The target was the glycine cleavage system H protein from Flavobacteriaceae, or possibly one domain of it, and the binder was a nanobody, numbered here sequentially along its chain.

Target sequence: MLQVPKNRYYTKDHLWLQKIGIYDFYVGITDFGQKELGTIDLIELTPKKKLLKEGTSWGVVYGINNILNLMTPFDCVILERNEELQKHITYINTAPYKYWFAILSSKIETASLLTYQEYKELTQ

Starting nanobody: EVQLVESGGGLVQTGDSLRLSCAASGSISDDVIMAWFRQAPGKQRELVARVIGEDDTAYADFAKVRFTISRDTAKQTVYLQMSSLRPEDTAVYYCAVAEGSRTYWGQGTQVTVSS

Modelled complex:
Amino acid sequence: MLQVPKNRYYTKDHLWLQKIGIYDFYVGITDFGQKELGTIDLIELTPKKKLLKEGTSWGVVYGINNILNLMTPFDCVILERNEELQKHITYINTAPYKYWFAILSSKIETASLLTYQEYKELTQ
Amino acid sequence: EVQLVESGGGLVQTGDSLRLSCAASGSISDDVIMAWFRQAPGKQRELVARVIGEDDTAYADFAKVRFTISRDTAKQTVYLQMSSLRPEDTAVYYCAVAEGSRTYWGQGTQVTVSS
């Protein structure tokens, strides 16, 4: 049974975003995304702290079934990376909405992101 | 659609070297992730090495010293050079190519290292 929390925004590439300030979001991978990966072996997040154009890779997740390239969903700055994430890698499979990967900043309007309902329809 | 064909596996002795190749057919971008995984008998598949773009490489801890991943973007081919092979390196080795959320897998090539 897939979980899709109502209090977040989503992308078609299986990221969730949770607004934490005017321009700031926690970002992580969805329950659908972690299921497609299977057991996660490795997470690599880039150390970039400058403006990234939409569609720029900021990390990669390696699972036994898939590789997920984490692409910026819009122009943004990666403010923080979760440096503790590798220590808790198994929790991403069991509690994906509790373990954020990065904090990103952007002036993007949230109306351009998927709602939980739209994301549920995308992933069934 | 991308199709992947691995080659270069076989039976070798402890201490030997072996070079695996994986050729991709179809259209792939230059900044794609290409990777080698392996699956030993009775174990889960595990990452061996990956390359992003032309030369951004990384390795699993067990592979860092003995294995080298490289890529020929003109031929759309990724290689795994394996040195100082040990019996525990016996596995099916799989090539993978990832673009966004899509991962393509080859059928695998068997590497068997005898003692």

The site centred on target strands bearing Glu44, Val60, Tyr62, Ile67 and Asn69, together with neighbouring loops. Nothing was measured in the laboratory: all structures and outcomes were computed. Each mutant was made from, and compared with, the best design so far, termed the incumbent.

The sequence containing p.Ile33His and p.Arg50Leu was predicted to bind far more loosely. In CDR1, Ile33 had rested against target Val60, Ile67 and Asn69, while Arg50 in CDR2 had formed a salt bridge with target Glu44 and a hydrogen bond to Tyr62. The mutant could not be placed reliably; either the added polarity at 33 or the lost charge at 50 might have been responsible.

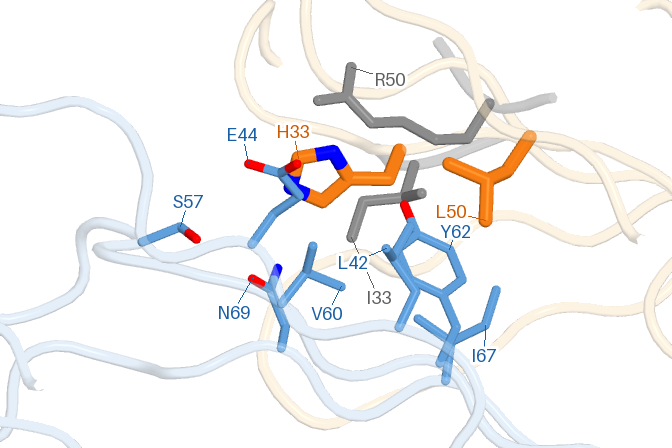
Substitutions p.Ile33His and p.Arg50Leu near target Glu44, Val60 and Tyr62, with old side chains gray, new ones orange and target residues blue. Each close-up shows one of several predicted models, with close polar atoms joined by dashes; a bond that most other predictions lack is treated as absent in the text.

With p.Arg50Tyr and p.Ala58Arg in CDR2, predicted binding worsened. Tyr50 hydrogen-bonded to target Glu44 and lay against Val60 and Tyr62, and Arg58 took over the salt bridge. Framework Trp105 lost its packing on target Asn65. Relocating the positive charge was apparently not an equivalent arrangement.

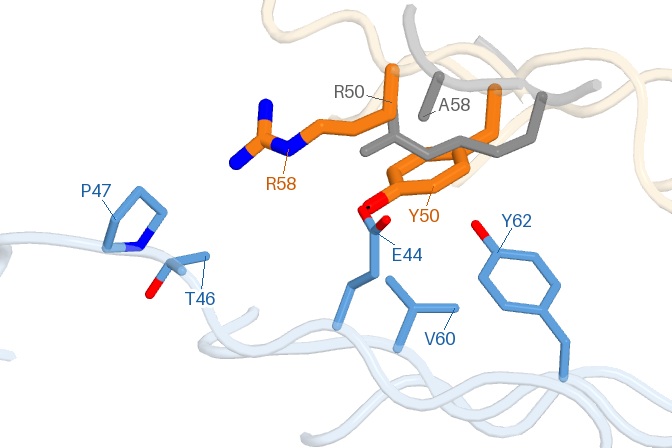
Substitutions p.Arg50Tyr and p.Ala58Arg near target Glu44, Val60 and Tyr62.

For p.Val32Ala with p.Thr103Asn, the prediction was enhanced binding. Neither residue at CDR1 position 32 touched the target consistently. In CDR3, Asn103 kept threonine's hydrogen bonds to target Asn66 and the Ile67 backbone, but packed against Ile67 instead of Asn66. Its amide plausibly suited this polar strand edge, although neither substitution was tested alone. This mutant became the incumbent.

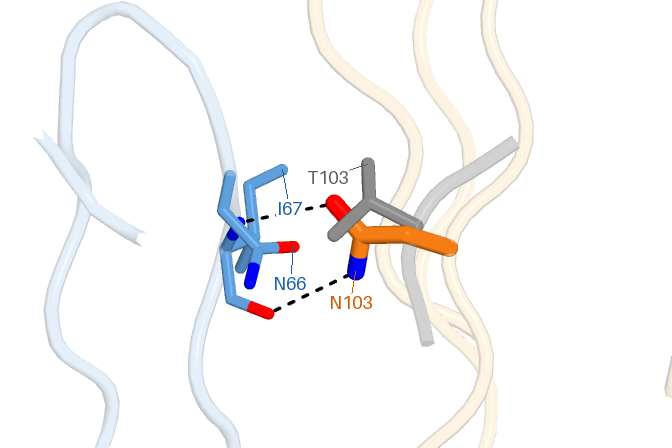
Substitution p.Thr103Asn beside target Asn66 and Ile67.

When p.Ile33Gly and p.Ala58Gln were introduced, the expected result was a large impairment. Ile33 had covered target Val60 and Tyr62, whereas glycine only grazed Tyr62, and Gln58 added little. Binder Arg50 also lost its hydrogen bond to Tyr62. Leaving a hydrophobic patch uncovered was a likely cost.

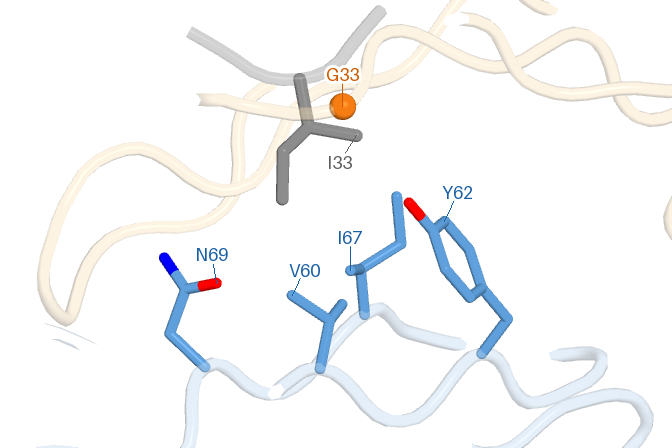
Substitution p.Ile33Gly near target Val60, Tyr62 and Ile67.

The mutant carrying p.Ile33Tyr and p.Ala98Phe was predicted to bind much more weakly. Ile33 had contacted target Val60 and Tyr62, and Ala98 in CDR3 had contacted Ile67. No dependable complex emerged, perhaps because the aromatic rings overfilled the space.

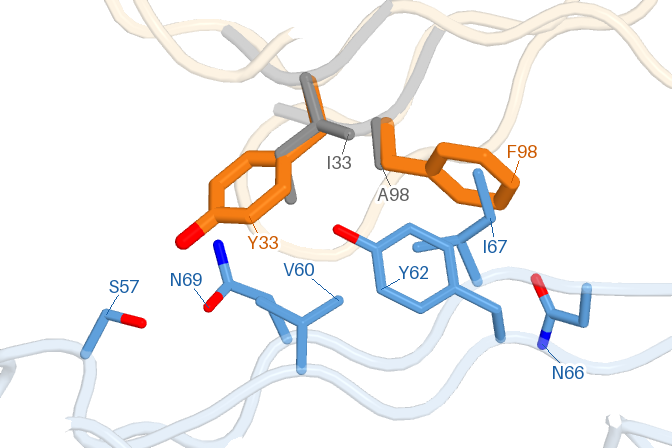
Substitutions p.Ile33Tyr and p.Ala98Phe, overlaid on the earlier pose, near target Val60, Tyr62 and Ile67.

With p.Arg50Leu and p.Asn103Tyr, predicted binding worsened sharply. The pair removed the charge facing target Glu44 and the amide facing Asn66 and Ile67. As with the earlier Leu50 mutant, the binder's position was uncertain, which cast suspicion on leucine without clearing tyrosine.

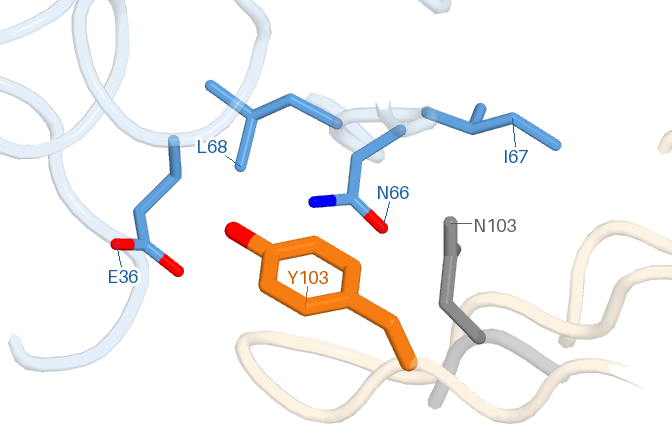
Substitution p.Asn103Tyr near target Asn66, Ile67 and Leu68.

For p.Ile52Phe with p.Gly100Asn, the prediction was greatly reduced binding. Phe52 in CDR2 lost isoleucine's marginal contact with target Tyr62. In CDR3, Gly100 had brushed target Asn69, whereas Asn100 lay on Met71. Framework Arg45 and Leu47 also lost contacts, suggesting that the added bulk disturbed the wider fit.

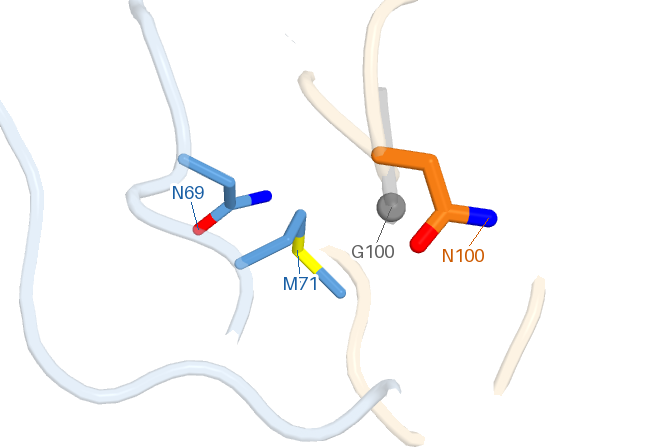
Substitution p.Gly100Asn beside target Asn69 and Met71.

When p.Ile33Val was introduced alone, predicted binding improved. Valine retained the packing on target Val60 and Tyr62, while framework Leu47 lost contact with target Asp41. The contacts did not explain the gain, though a smaller branched side chain may have fitted more easily. This mutant became the incumbent.

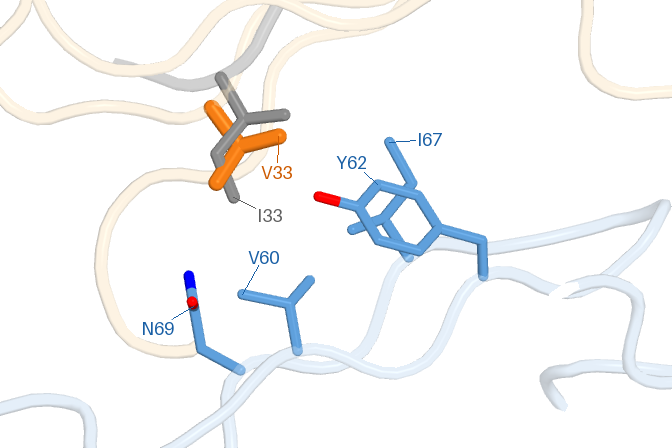
Substitution p.Ile33Val near target Val60, Tyr62 and Ile67.

The sequence containing p.Ala58Gly and p.Arg102Tyr was predicted to bind more tightly. Gly58 gave up a faint contact with target Glu44, and Tyr102 in CDR3 only grazed Asp13, where arginine had made no stable contact. The binder shifted, however: its Val33 and Arg50 left target Tyr62, while Asp31 in CDR1 settled against Thr56 and Ser57 and hydrogen-bonded to the Ser57 backbone. The benefit was probably indirect and could not be assigned to either substitution. Both were carried forward in the new incumbent.

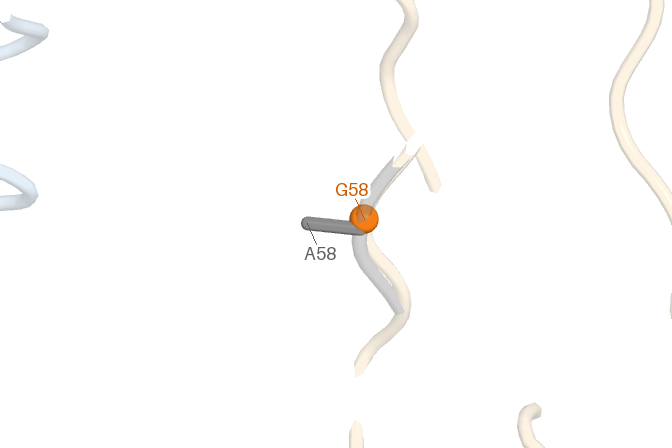
Substitution p.Ala58Gly, with the old binder overlaid on the new pose and no target residue close enough to be drawn.

With p.Ile52Trp, predicted binding worsened markedly. Isoleucine now sat on target Val60; tryptophan spread further, over Glu44, Thr46 and residues 57 to 60, and hydrogen-bonded to Ser57. However, binder Val33, Phe37 and Trp105 lost their packing on target Asn69, Tyr62 and Ile67, respectively. The ring seemed to gain local contact at the expense of the central interface.

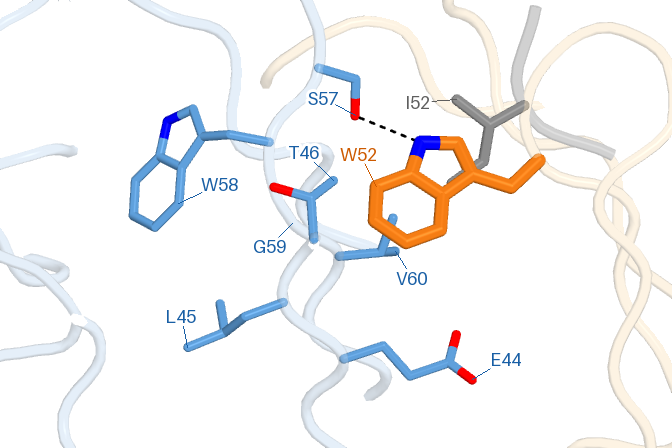
Substitution p.Ile52Trp near target Glu44, Thr46, Ser57 and Val60.

For p.Ile52Arg, the prediction was strongly reduced binding. Arginine exchanged the packing on target Val60 for a hydrogen bond to Asn69, and the binder moved, separating its Asp31 from target Thr56 and Ser57. Taken with the aromatic variants, this suggested that position 52 suited a moderately sized aliphatic residue.

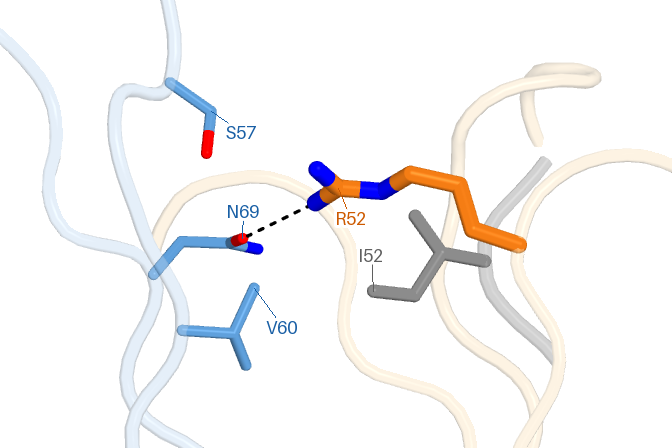
Substitution p.Ile52Arg, with the old binder overlaid on the new pose, near target Ser57, Val60 and Asn69.

When p.Gly100His and p.Ser101Asp were introduced into CDR3, a large impairment was predicted. Gly100 had formed a main-chain hydrogen bond with target Asn69, and Ser101 had bonded to Asp13 through both backbone and side chain. His100 instead lay on target Met71, Asp101 placed a negative charge beside Asp13, and binder Asp31 left Thr56 and Ser57. Both the lost bonds and charge repulsion could have contributed.

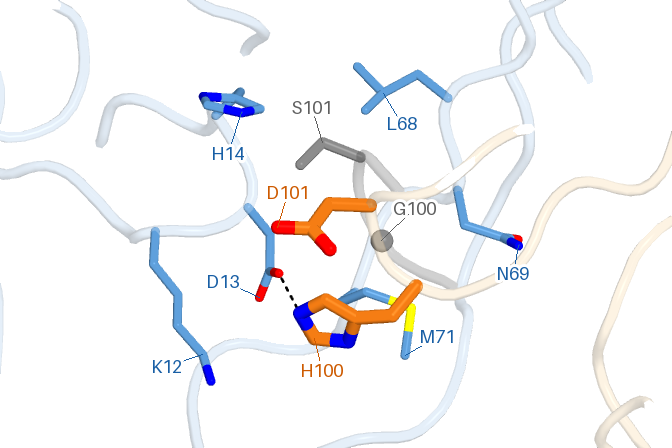
Substitutions p.Gly100His and p.Ser101Asp near target Asp13, Asn69 and Met71.

The mutant carrying p.Glu99Arg was predicted to bind more loosely. This CDR3 glutamate had only skimmed target Asp13, Asn69 and Met71, whereas arginine packed on Met71. The contacts offered no clear explanation for the decline.

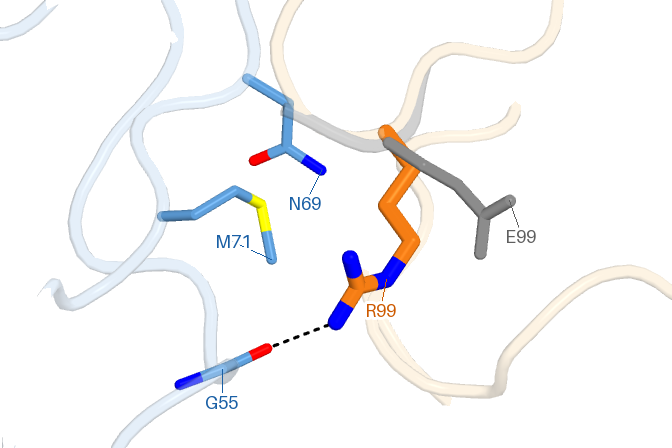
Substitution p.Glu99Arg near target Asn69 and Met71.

With p.Asp31Val and p.Ser101Tyr, predicted binding deteriorated greatly. Val31 lost aspartate's hydrogen bonds to target Ser57 and Asn69, retaining only glancing contacts. Tyr101 kept the backbone bond to target Asp13 and reached His14 and Glu36, but lost serine's side-chain bond to Asp13. The wider reach apparently did not offset these losses.

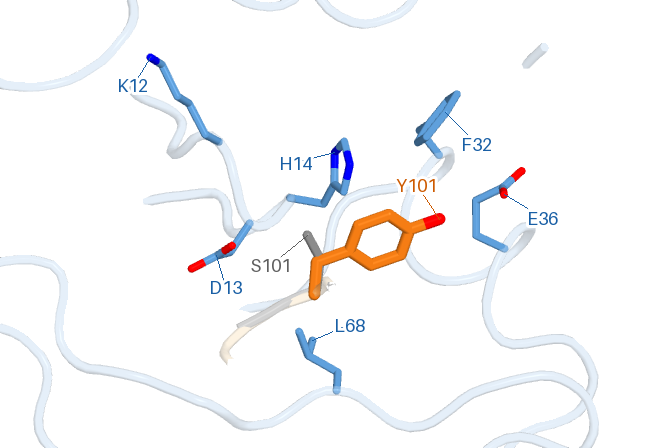
Substitution p.Ser101Tyr near target Asp13, His14 and Glu36.

For p.Val33Ser with p.Ile52Pro, the prediction was far weaker binding. Both original residues had packed on target Val60. Ser33 instead hydrogen-bonded to Asn69, Pro52 made only marginal contacts, and binder Asp31 detached from Thr56 and Ser57. The result was consistent with target Val60 needing nonpolar cover.

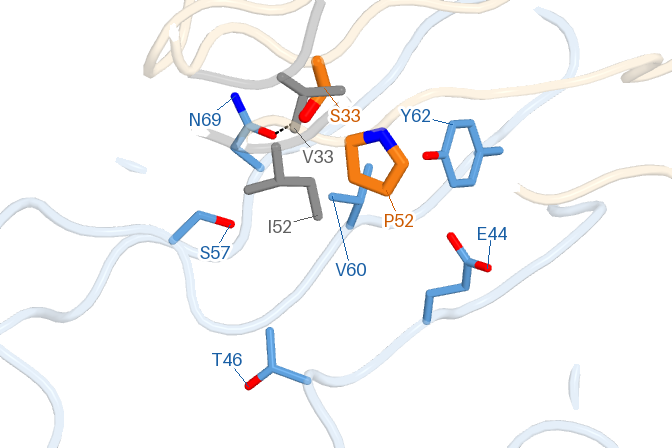
Substitutions p.Val33Ser and p.Ile52Pro near target Val60, Tyr62 and Asn69.

When p.Asp56Glu and p.Ala98Val were introduced, the expected impairment was large. Glu56 in CDR2 lost a slight contact with target Thr46. Val98 packed on target Ile67 and Asn69 but lacked alanine's backbone hydrogen bond to Asn69, and the binder shifted, releasing its Asp31 from Thr56 and Ser57. As with phenylalanine, extra bulk at 98 may have prevented a close approach.

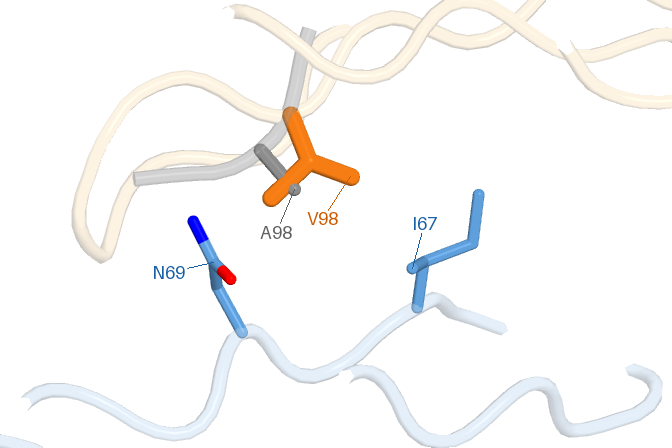
Substitution p.Ala98Val beside target Ile67 and Asn69.

The sequence containing p.Ala32Glu was predicted to bind far more loosely. Alanine had been in light contact with target Asn69, and glutamate found no lasting partner. The binder moved and its Asp31 lost Thr56 and Ser57, suggesting that a long, charged neighbour unsettled this part of CDR1.

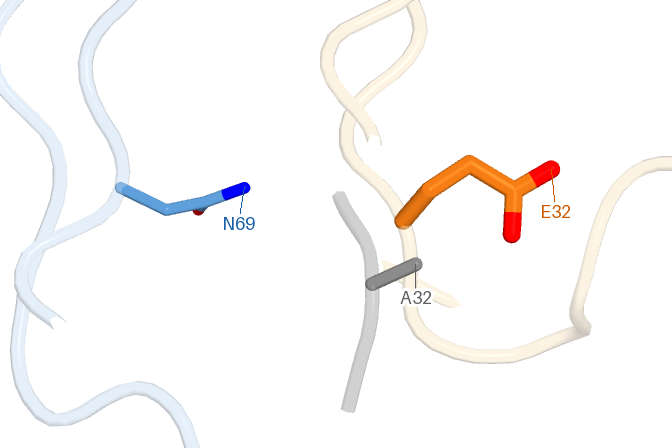
Substitution p.Ala32Glu near target Asn69.

With p.Gly100Asp, predicted binding worsened substantially. The main-chain hydrogen bond to target Asn69 disappeared, aspartate only brushed Asn69 and Met71, and the shifted binder again lost the contacts of its Asp31 with Thr56 and Ser57. Together with the asparagine and histidine mutants, this suggested that glycine's small size or flexibility let CDR3 approach the strand.

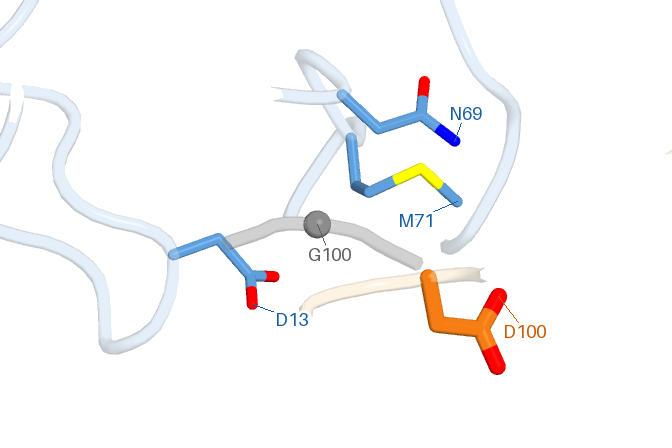
Substitution p.Gly100Asp near target Asp13, Asn69 and Met71.

The best design overall carried p.Val32Ala, p.Ile33Val, p.Ala58Gly, p.Arg102Tyr and p.Thr103Asn. It was predicted to bind far better than the starting nanobody, with a confidently modelled interface.

Final sequence: EVQLVESGGGLVQTGDSLRLSCAASGSISDDAVMAWFRQAPGKQRELVARVIGEDDTGYADFAKVRFTISRDTAKQTVYLQMSSLRPEDTAVYYCAVAEGSYNYWGQGTQVTVSS

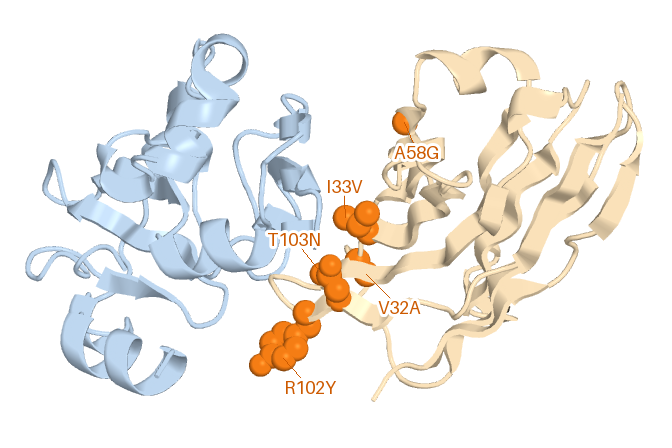
The final complex, with the target pale blue, the binder pale orange and side chains differing from the start shown as orange spheres.

The predictions favoured a close-fitting, nonpolar centre: binder Val33 and Ile52 on target Val60, Ala98 on Ile67, and framework Phe37, Leu47 and Trp105 across Tyr62 and Ile67. Around it they favoured matched polar partners, with binder Arg50 opposite target Glu44, Asp31 at the Ser57 backbone, Ser101 at Asp13, and Asn103 along Asn66 and Ile67. Target Asn69 hydrogen-bonded to the binder's main chain at Asp31, Ala98 and Gly100, the latter two apparently needing to stay small.

Designs fared worse with aromatic or polar residues at binder positions 33 and 52, with glycine at 33 or proline at 52, with added bulk at 98 or 100, and with acidic residues at 32, 100 or 101. Replacing Arg50 or Glu99 was also disfavoured. Many of these preferences rested on paired substitutions and remained tentative, but the predictions repeatedly favoured compact side chains that preserved the overall fit over larger ones that added local contacts.